# Editing a minibinder against a Bacillaceae universal stress protein

The binder covers a patch of a Bacillaceae universal stress protein made of loops, a short helical segment and the end of a strand. Exposed hydrophobic side chains lie there among acidic residues, arginines and accessible backbone groups. All structures and binding effects described here come from computation, not experiment.

Target sequence: MIKNILLAGDGSQHSLRACEKAVYIAERTDGAEITLIHVVDDLPSRTDVMDEEMNPRDIPDHRKKRVQALINIMEETQVPFHVKHVFGEPGPTIVREANDMGADLVVIGSRGLNQFQQMVLGSVSHKVAKRAKCAVMIVK

Starting binder, 68 residues: NDDGKPLTKKQAKELLDEFYERLEKLKKEGEGGRKKIIEMSKAFIKYAKRRKNKRLYEHFKLALEYYQ

Backbone model:
């Protein structure tokens, strides 16, 4: 039974379609819930680091906004969901989260915001598919 | 500089600027640059700790984790 779904999202069109598929599955599975992981693949700006009102590891709001469309989709459903924003390298971070939470399924777009148009499969989705211990759904 | 006195705000900004300037140069060196970024990050962590700057210490640790 698929109950713990990890959705990886970055705000790309592929991640939007991945979110729709995750919701489709969760809506049809009693007790399913979705965790959206948003991995910020960059270091904080100099300005953010020097902002004494921020924890050095905090994700600035303007970066969190990148996945707001995914959050909006899930908010319009009855599916329980959680959102995590973290700095890190996307592939390894997504795999680590999937393992740590005991995910039954990882749902991820085939390409992200920074992927070359000529690639059949983005580097992040390829790494996740190769290394995750659970089923991985790659959404085109 | 190594006497354990805390960094001033100006000194902290200058240290952070130096880190980012070196980081941008090393990023252009491809895979070989990644190894140098790791070693640089370790040095900056050590210095931030000696100069009692928790904010920069945590930031340079984040940078190390990112590139390892």
């Amino acid at each position: 039974m698929i109950k713990n779904i990890l959705l990886a999202g970055d705000g790309s069109q592929h991640s939007l379609r991945a979110c729709e598929k995750a919701v489709y599955i969760a809506e049809r599975t009693d007790g399913a819930e979705i965790t959206l992981i948003h991995v910020v693949d960059d270091l904080p700006s100099r300005t953010d680091v020097m902002d004494e009102e921020m924890n050095p590891r905090d994700i600035p709001d303007h970066r969190k906004k990148r996945v707001q469309a995914l959050i909006n989709i899930m908010e319009e459903t009855q599916v329980p969901f959680h959102v995590k924003h973290v700095f890190g390298e996307p592939g390894p971070t997504i795999v680590r989260e999937a393992n740590d939470m005991g995910a039954d399924l990882v749902v991820i777009g085939s390409r992200g915001l920074n992927q070359f148009q000529q690639m059949v499969l983005g580097s992040v989705s390829h790494k996740v598919a190769k290394r995750a211990k659970c089923a991985v759904m790659i959404v085109k | 500089n190594d006497d354990g006195k805390p960094l001033t705000k100006k000194q902290a900004k200058e240290l952070l600027d130096e880190f980012y300037e070196r980081l941008e140069k090393l990023k252009k060196e491809g895979e070989g640059g990644r190894k140098k970024i790791i070693e640089m990050s370790k040095a900056f962590i050590k210095y931030a700790k000696r100069r009692k700057n928790k904010r920069l210490y945590e930031h340079f640790k984040l940078a190390l984790e990112y590139y390892q």

On the binder's first helix, L16 rests against target R46, V49 and M50, while Y20 lies along R46. On its third helix, H59, L62 and A63 cover target L43, P44, V49 and F87, with R55 and Y66 adding hydrogen bonds on either side. Salt bridges link binder K9 to target E52, D17 to R46, R34 to E89, and both E58 and E65 to R57.

Each variant is built on and compared with the parent sequence, meaning the best design up to that point.

## D17Q/R34N/Y67M

The change is D17Q/R34N/Y67M, and the predicted hold on the target is much looser. No reliable complex emerges. Binder D17 and R34 pair with target R46 and E89, and neutral amides cannot form those salt bridges, which may explain the loss. Binder Y67 only grazes target L43. The parent sequence stays.

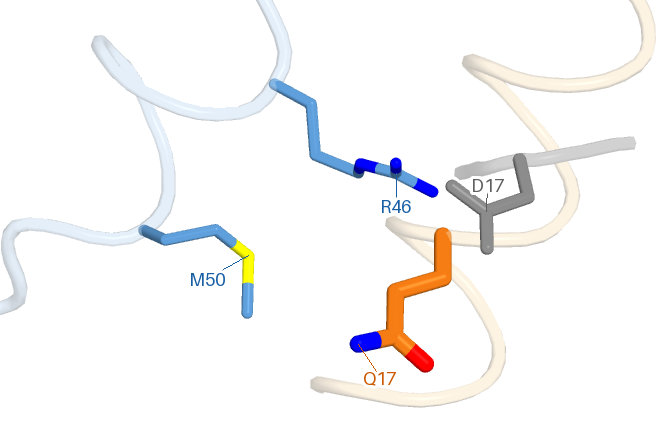
D17Q near target R46 and M50, with the old side chain gray, the new one orange and target residues blue. These views use one predicted model apiece and draw its polar contacts as dashes; a bond that most other predictions lack is treated as absent in the text.

## L16I/R34Q/E65Q

The modelled interface after L16I/R34Q/E65Q is plausibly less stable. The binder's placement becomes uncertain, and the edits are dropped. The glutamines remove the binder's charged partners for target E89 and R57. Isoleucine keeps position 16 hydrophobic, but branches nearer the backbone and may fit less well against target V49 and M50.

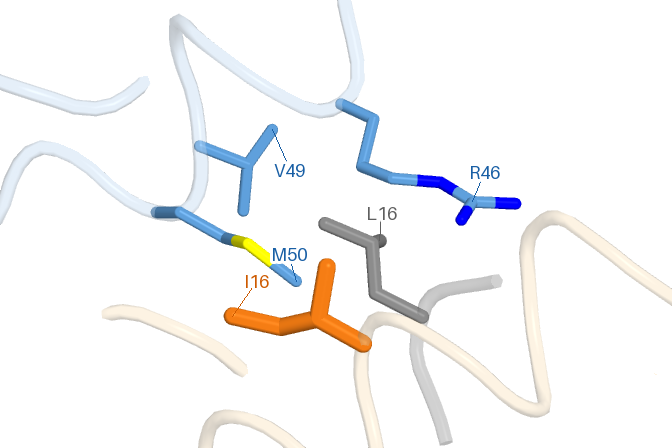
L16I beside target R46, V49 and M50.

## L23K/R55W/Y66K

With L23K/R55W/Y66K, predicted affinity falls sharply. No binding mode can be assigned with confidence. Binder R55 donates hydrogen bonds to the backbone of target V49, D51, E52 and M54, a network that tryptophan is unlikely to reproduce. Y66K removes the ring lying over target D41–L43 and G88, and L23K puts a charge near target L43. None is kept.

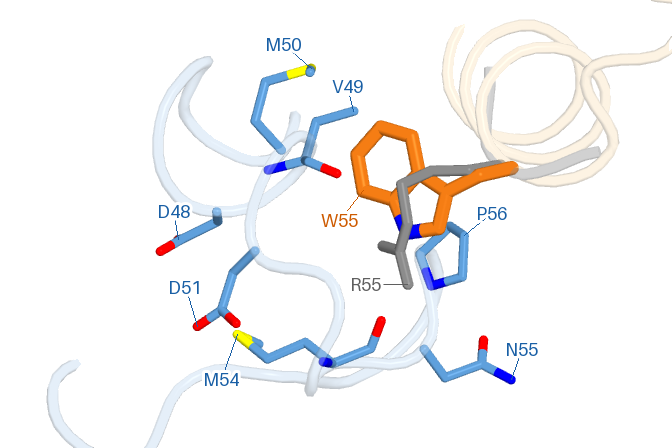
R55W near target V49, D51, M54 and P56, overlaid on the earlier design's pose.

## R22Q/S41T/R55K

Relative to the parent sequence, R22Q/S41T/R55K improves predicted binding. Binder K55 keeps the hydrogen bonds to the backbone of target V49, D51 and M54 and the contact with P56, but no longer reaches E52. A compact ammonium group plausibly suits this cluster of carbonyls. Binder positions 22 and 41 have no lasting contact with the target before or after.

Elsewhere, binder L62 gains contact with target R57, E58 loses its salt bridge to R57, and Y66 loses its bond to the target D41 backbone. These mixed shifts do not clearly explain the gain. All three edits enter the parent sequence.

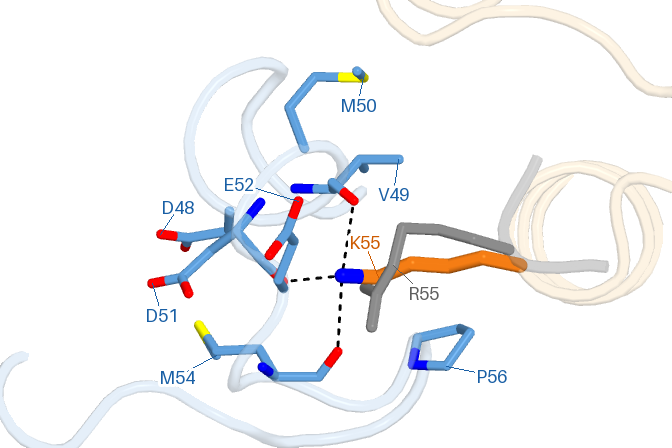
R55K among target V49, D51, E52, M54 and P56.

## L23M/L62Q/Y66H

The net result of L23M/L62Q/Y66H is far poorer predicted binding. The complex is too uncertain to read new contacts from. Glutamine brings a polar group to where binder L62 meets target P44, R57 and F87, and histidine may be too short to copy the hydrogen bond from binder Y66 to target D41. Binder position 23 is marginal to the interface. The variant is discarded.

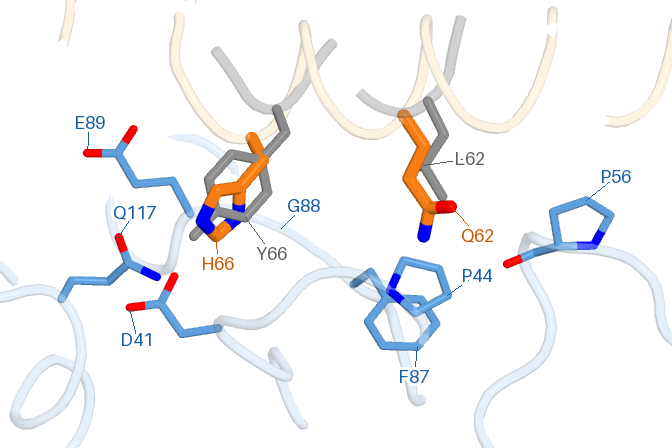
Y66H and L62Q near target D41, P44, F87 and G88.

## D17S/L62V/Y66D

D17S/L62V/Y66D greatly loosens the computed hold on the target. The binder finds no dependable position. Serine gives up the salt bridge to target R46, and valine offers less surface to target P44 and F87. Aspartate at binder position 66 probably faces repulsion from target D41, D42 and E89. The parent sequence is unchanged.

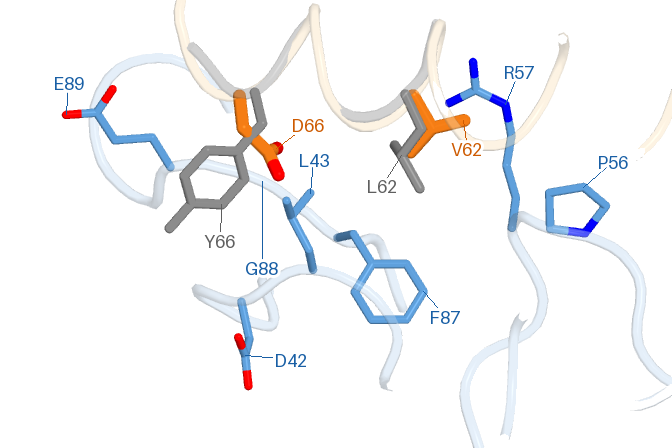
Y66D and L62V near target D42, R57, F87 and E89, overlaid on the earlier design's pose.

## E31P/H59F/L62I

After E31P/H59F/L62I, the modelled interface is plausibly more stable. Binder F59 touches target P44 and V49 as histidine did, but its nonpolar ring should suit these hydrophobic partners better. Binder I62 keeps target P44 and R57 and exchanges F87 for P56, while binder E58 settles against R57 and regains that salt bridge. Position 31 of the binder stays clear of the target. The three edits are carried forward together, their separate shares unknown.

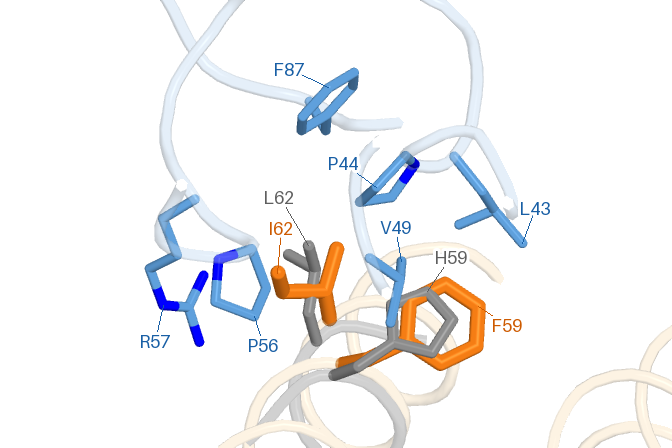
L62I and H59F against target P44, V49, P56, R57 and F87.

## A12K/Y20F/I62F

Given A12K/Y20F/I62F, affinity is expected to drop steeply. Yet the binder still docks and makes new contacts. Binder K12 reaches target M50 and forms a salt bridge with E52, as binder K9 loses its own. Binder F20 lies against target S45 and R46 but lacks the hydroxyl that bonded to the P44 backbone.

Binder F62 adds target L43 and F87 and leaves P56, and binder E58 loses its close fit against P56 and R57. The larger ring may disturb the seating of the third helix, though the contacts alone do not account for so large a loss. The edits are rejected.

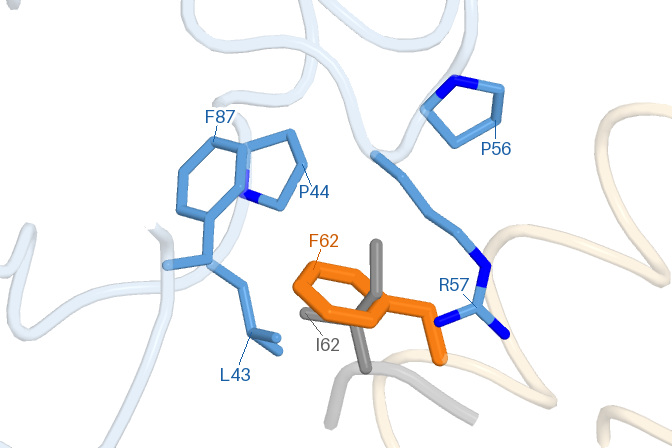
I62F among target L43, P44, P56, R57 and F87.

## Y20V/Y47K/K61M

The Y20V/Y47K/K61M variant strengthens predicted binding. Binder V20 still touches target R46 but cannot bond to the P44 backbone, so that hydrogen bond appears dispensable. Binder position 47 remains away from the target, and M61 skims target R57 as the lysine did. Removing a positive charge beside that arginine may help, but no new contact explains the gain. All three edits join the parent sequence.

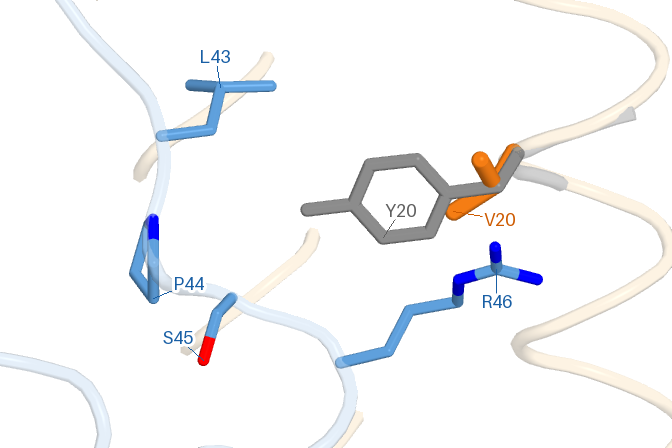
Y20V beside target P44, S45 and R46.

## V20E/I62E/Y66E

The upshot of V20E/I62E/Y66E is much weaker predicted binding. No trustworthy arrangement of the chains is found. Although binder positions 20 and 62 neighbor target R46 and R57, possible salt bridges apparently do not make up for the nonpolar surface removed. Glutamate at 66 also confronts target D41, D42 and E89. The variant is set aside.

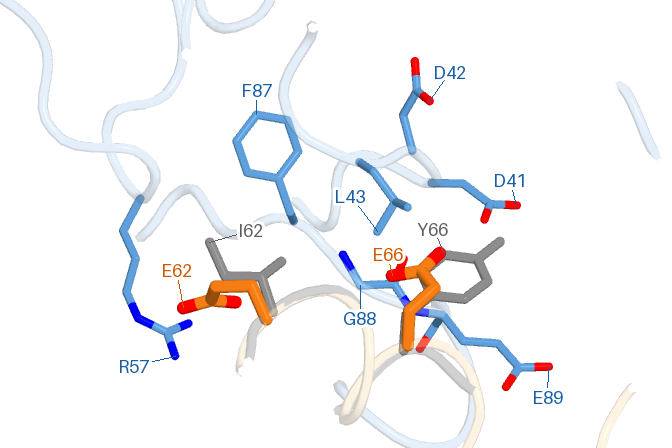
Y66E and I62E near target D41, D42, R57 and E89, overlaid on the earlier design's pose.

## R34T/F59W/A63V

With R34T/F59W/A63V, the binder's computed grip is far looser. Its docking is unresolved. Threonine cannot maintain the salt bridge to target E89. The other edits enlarge binder side chains that already meet target P44 and V49 (position 59) or L43 (position 63), so crowding is a possible cause. None is retained.

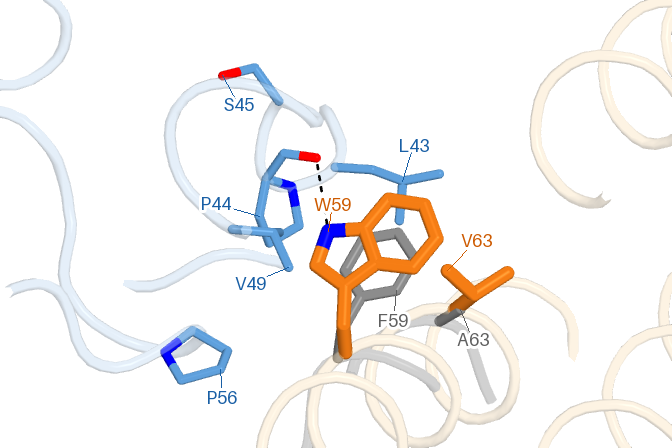
F59W and A63V near target L43, P44 and V49.

## F59L/Y66L/Y67Q

The interface following F59L/Y66L/Y67Q is predicted to be much less stable. The model yields no credible complex. Leucine at binder position 66 is hydrophobic but has neither a hydroxyl for target D41 nor a flat face for the surrounding loops. F59L reduces the surface offered to target P44 and V49, and Y67Q alters a fringe contact with L43. The parent sequence stands.

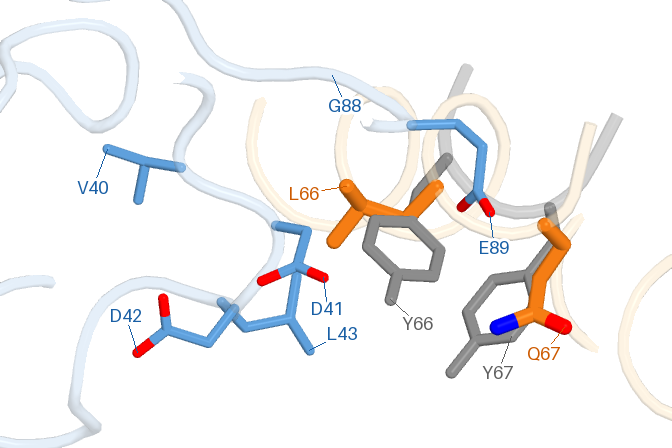
Y66L and Y67Q near target D41, D42, L43 and G88.

## K13L/L16F/Y67I

Under K13L/L16F/Y67I, computed affinity decreases greatly. The binder has no well-defined placement. Binder K13 and L16 both touch target M50 in the parent sequence, and a rigid ring at 16 may not fit against R46, V49 and M50. All three new side chains, including I67 at the edge, are hydrophobic, which evidently is not enough. They are not adopted.

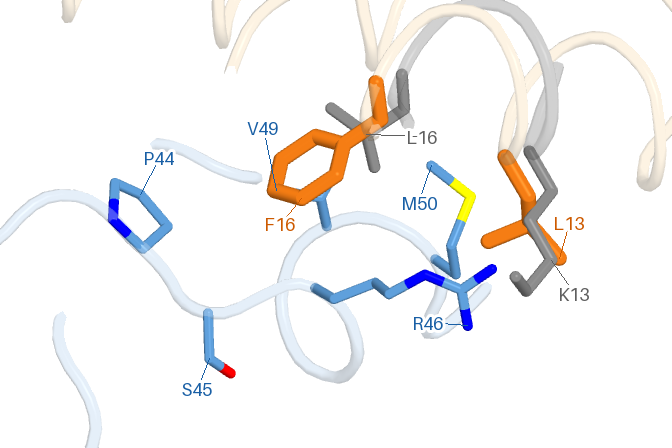
L16F and K13L near target R46, V49 and M50.

## L16Y/D17P/I62F

L16Y/D17P/I62F markedly reduces predicted binding. The bound geometry is left in doubt. Proline removes the salt bridge to target R46 and is likely to distort the binder's first helix, right beside the bulky new Y16. I62F also featured in an earlier unfavorable variant, though it is isolated in neither. The edits are dropped.

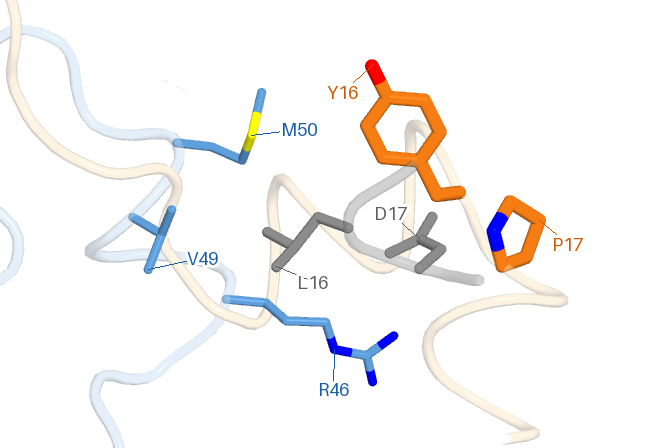
L16Y and D17P near target R46, V49 and M50, overlaid on the earlier design's pose.

## M61L/A63L/E65V

For M61L/A63L/E65V, the prediction is far poorer binding. No convincing complex forms in the model. As with A63V, a larger side chain at binder position 63 may collide with target L43. E65V removes a salt bridge to target R57, which binder position 61 only brushes. The parent sequence is kept.

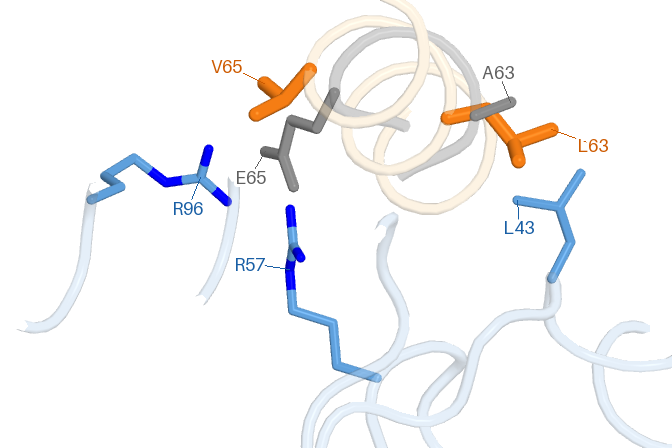
A63L and E65V near target L43 and R57, overlaid on the earlier design's pose.

## L16M/F59L/M61V

The change L16M/F59L/M61V leaves the predicted hold much looser. Here the complex remains interpretable. Binder M16 keeps target R46 but loses V49 and M50, and binder K13 also leaves M50. Binder L59 still meets target P44 and V49, and V61 stays peripheral to R57. Weakened contact between the first helix and the target's hydrophobic pair is a likely contributor. The variant is not taken further.

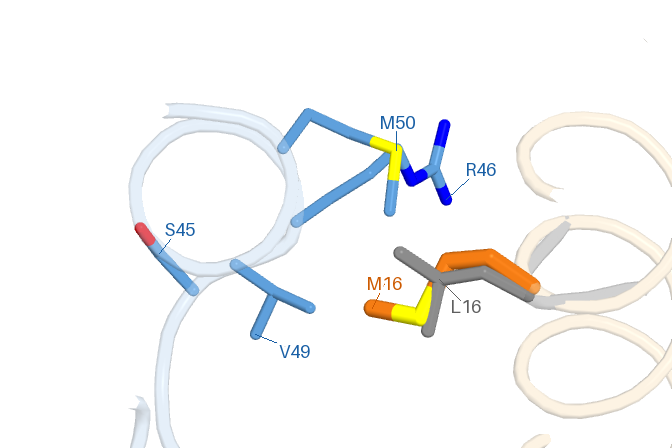
L16M beside target R46, V49 and M50.

## K9E/I62L/Y67H

The modelled interface with K9E/I62L/Y67H is plausibly less stable. Binder L62 returns to target F87 and leaves P56, which binder F59 now touches. Binder K55 loses its hydrogen bond to the target V49 backbone, K13 loses target M50, and E58 fits less closely against target R57. Binder E9, which brings a like charge near target E52, and H67 make only glancing contacts. The result is consistent with a preference for isoleucine at 62, without isolating it. The parent sequence remains.

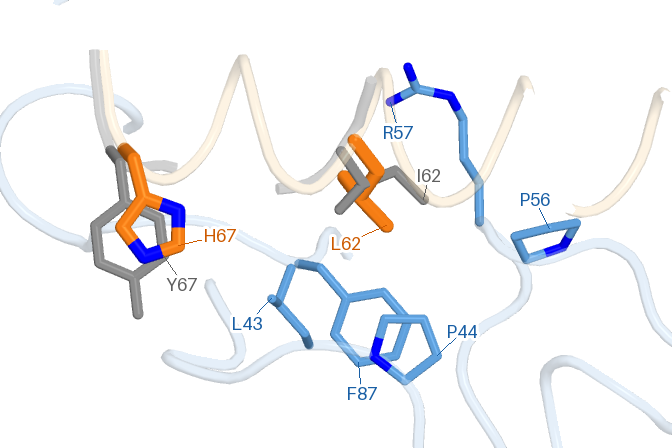
I62L and Y67H near target L43, P44, P56, R57 and F87.

## K13I/D17K/F59I

With K13I/D17K/F59I, affinity is predicted to decline sharply. The binder cannot be placed reliably. D17K turns the salt bridge with target R46 into probable repulsion. The branched isoleucines may also fit poorly where binder K13 meets target M50 and F59 covers target P44 and V49. None is carried forward.

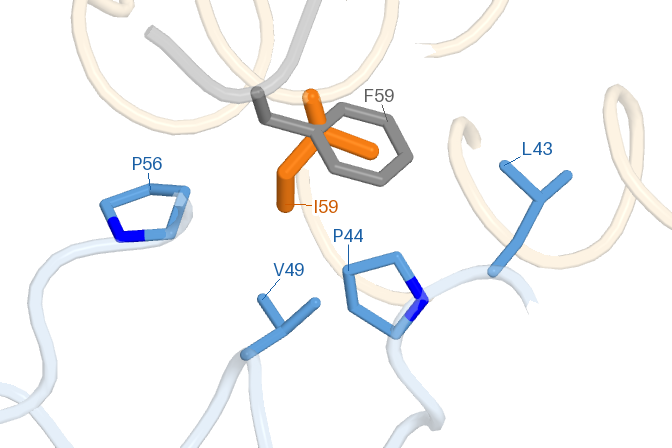
F59I near target L43, P44, V49 and P56.

## N1D/I62K/Y66S

Compared with the parent sequence, N1D/I62K/Y66S greatly weakens predicted binding. No dependable docking is obtained. Lysine at binder position 62 would set a positive charge against target P44, P56 and R57, and serine at 66 is probably too small to cover target D41–L43. Binder N1 makes no persistent target contact. The edits are discarded.

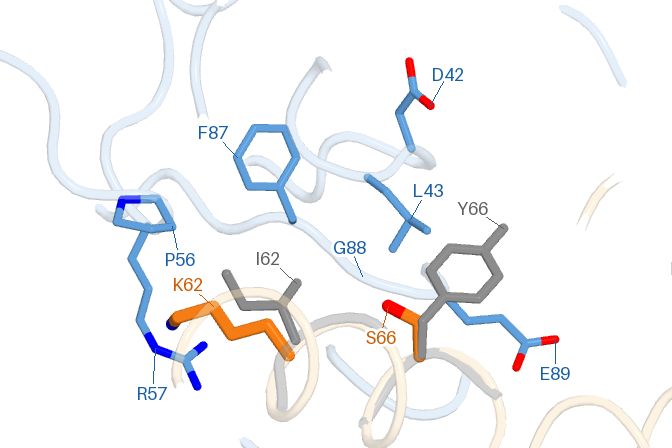
Y66S and I62K near target D42, L43, P56 and R57, overlaid on the earlier design's pose.

## Y20V/R22Q/E31P/S41T/Y47K/R55K/H59F/K61M/L62I

The best design overall combines these edits. It is predicted to bind far better than the starting binder, with a confidently modelled interface.

Final sequence: NDDGKPLTKKQAKELLDEFVEQLEKLKKEGPGGRKKIIEMTKAFIKKAKRRKNKKLYEFFMIALEYYQ

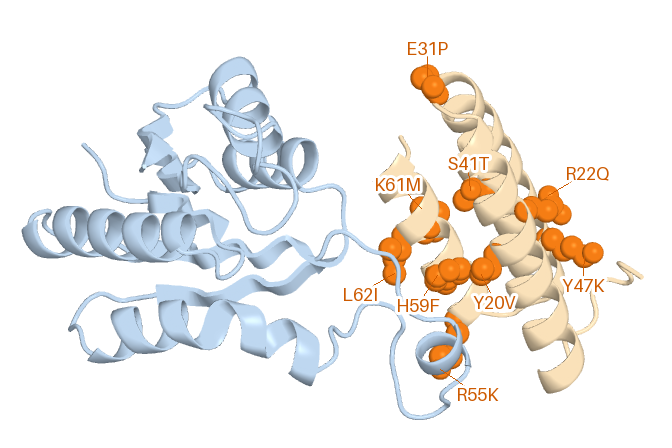
The final complex, with the target pale blue, the binder pale orange and side chains that differ from the start as orange spheres.

Because edits always came in groups, preferences at single positions are inferences. The predictions favor a closely fitted hydrophobic center: binder L16 against target V49 and M50, F59 over P44 and V49, I62 against P44, P56 and R57, and a small A63 facing L43. Binder K13 and V20 flank it at target M50 and R46.

Around that center, they favor lysine at binder position 55 for the target's backbone carbonyls, and tyrosine at 66 to bond with target D41 and cover the adjoining loops. They also favor complementary charges, with binder D17 opposite target R46, R34 opposite E89, and E58 and E65 opposite R57.

The changes to avoid are those seen only in variants with poorer predicted binding: replacing binder L16 or Y66, enlarging A63, making position 62 polar or aromatic, and removing or reversing the charges at 17, 34 and 65.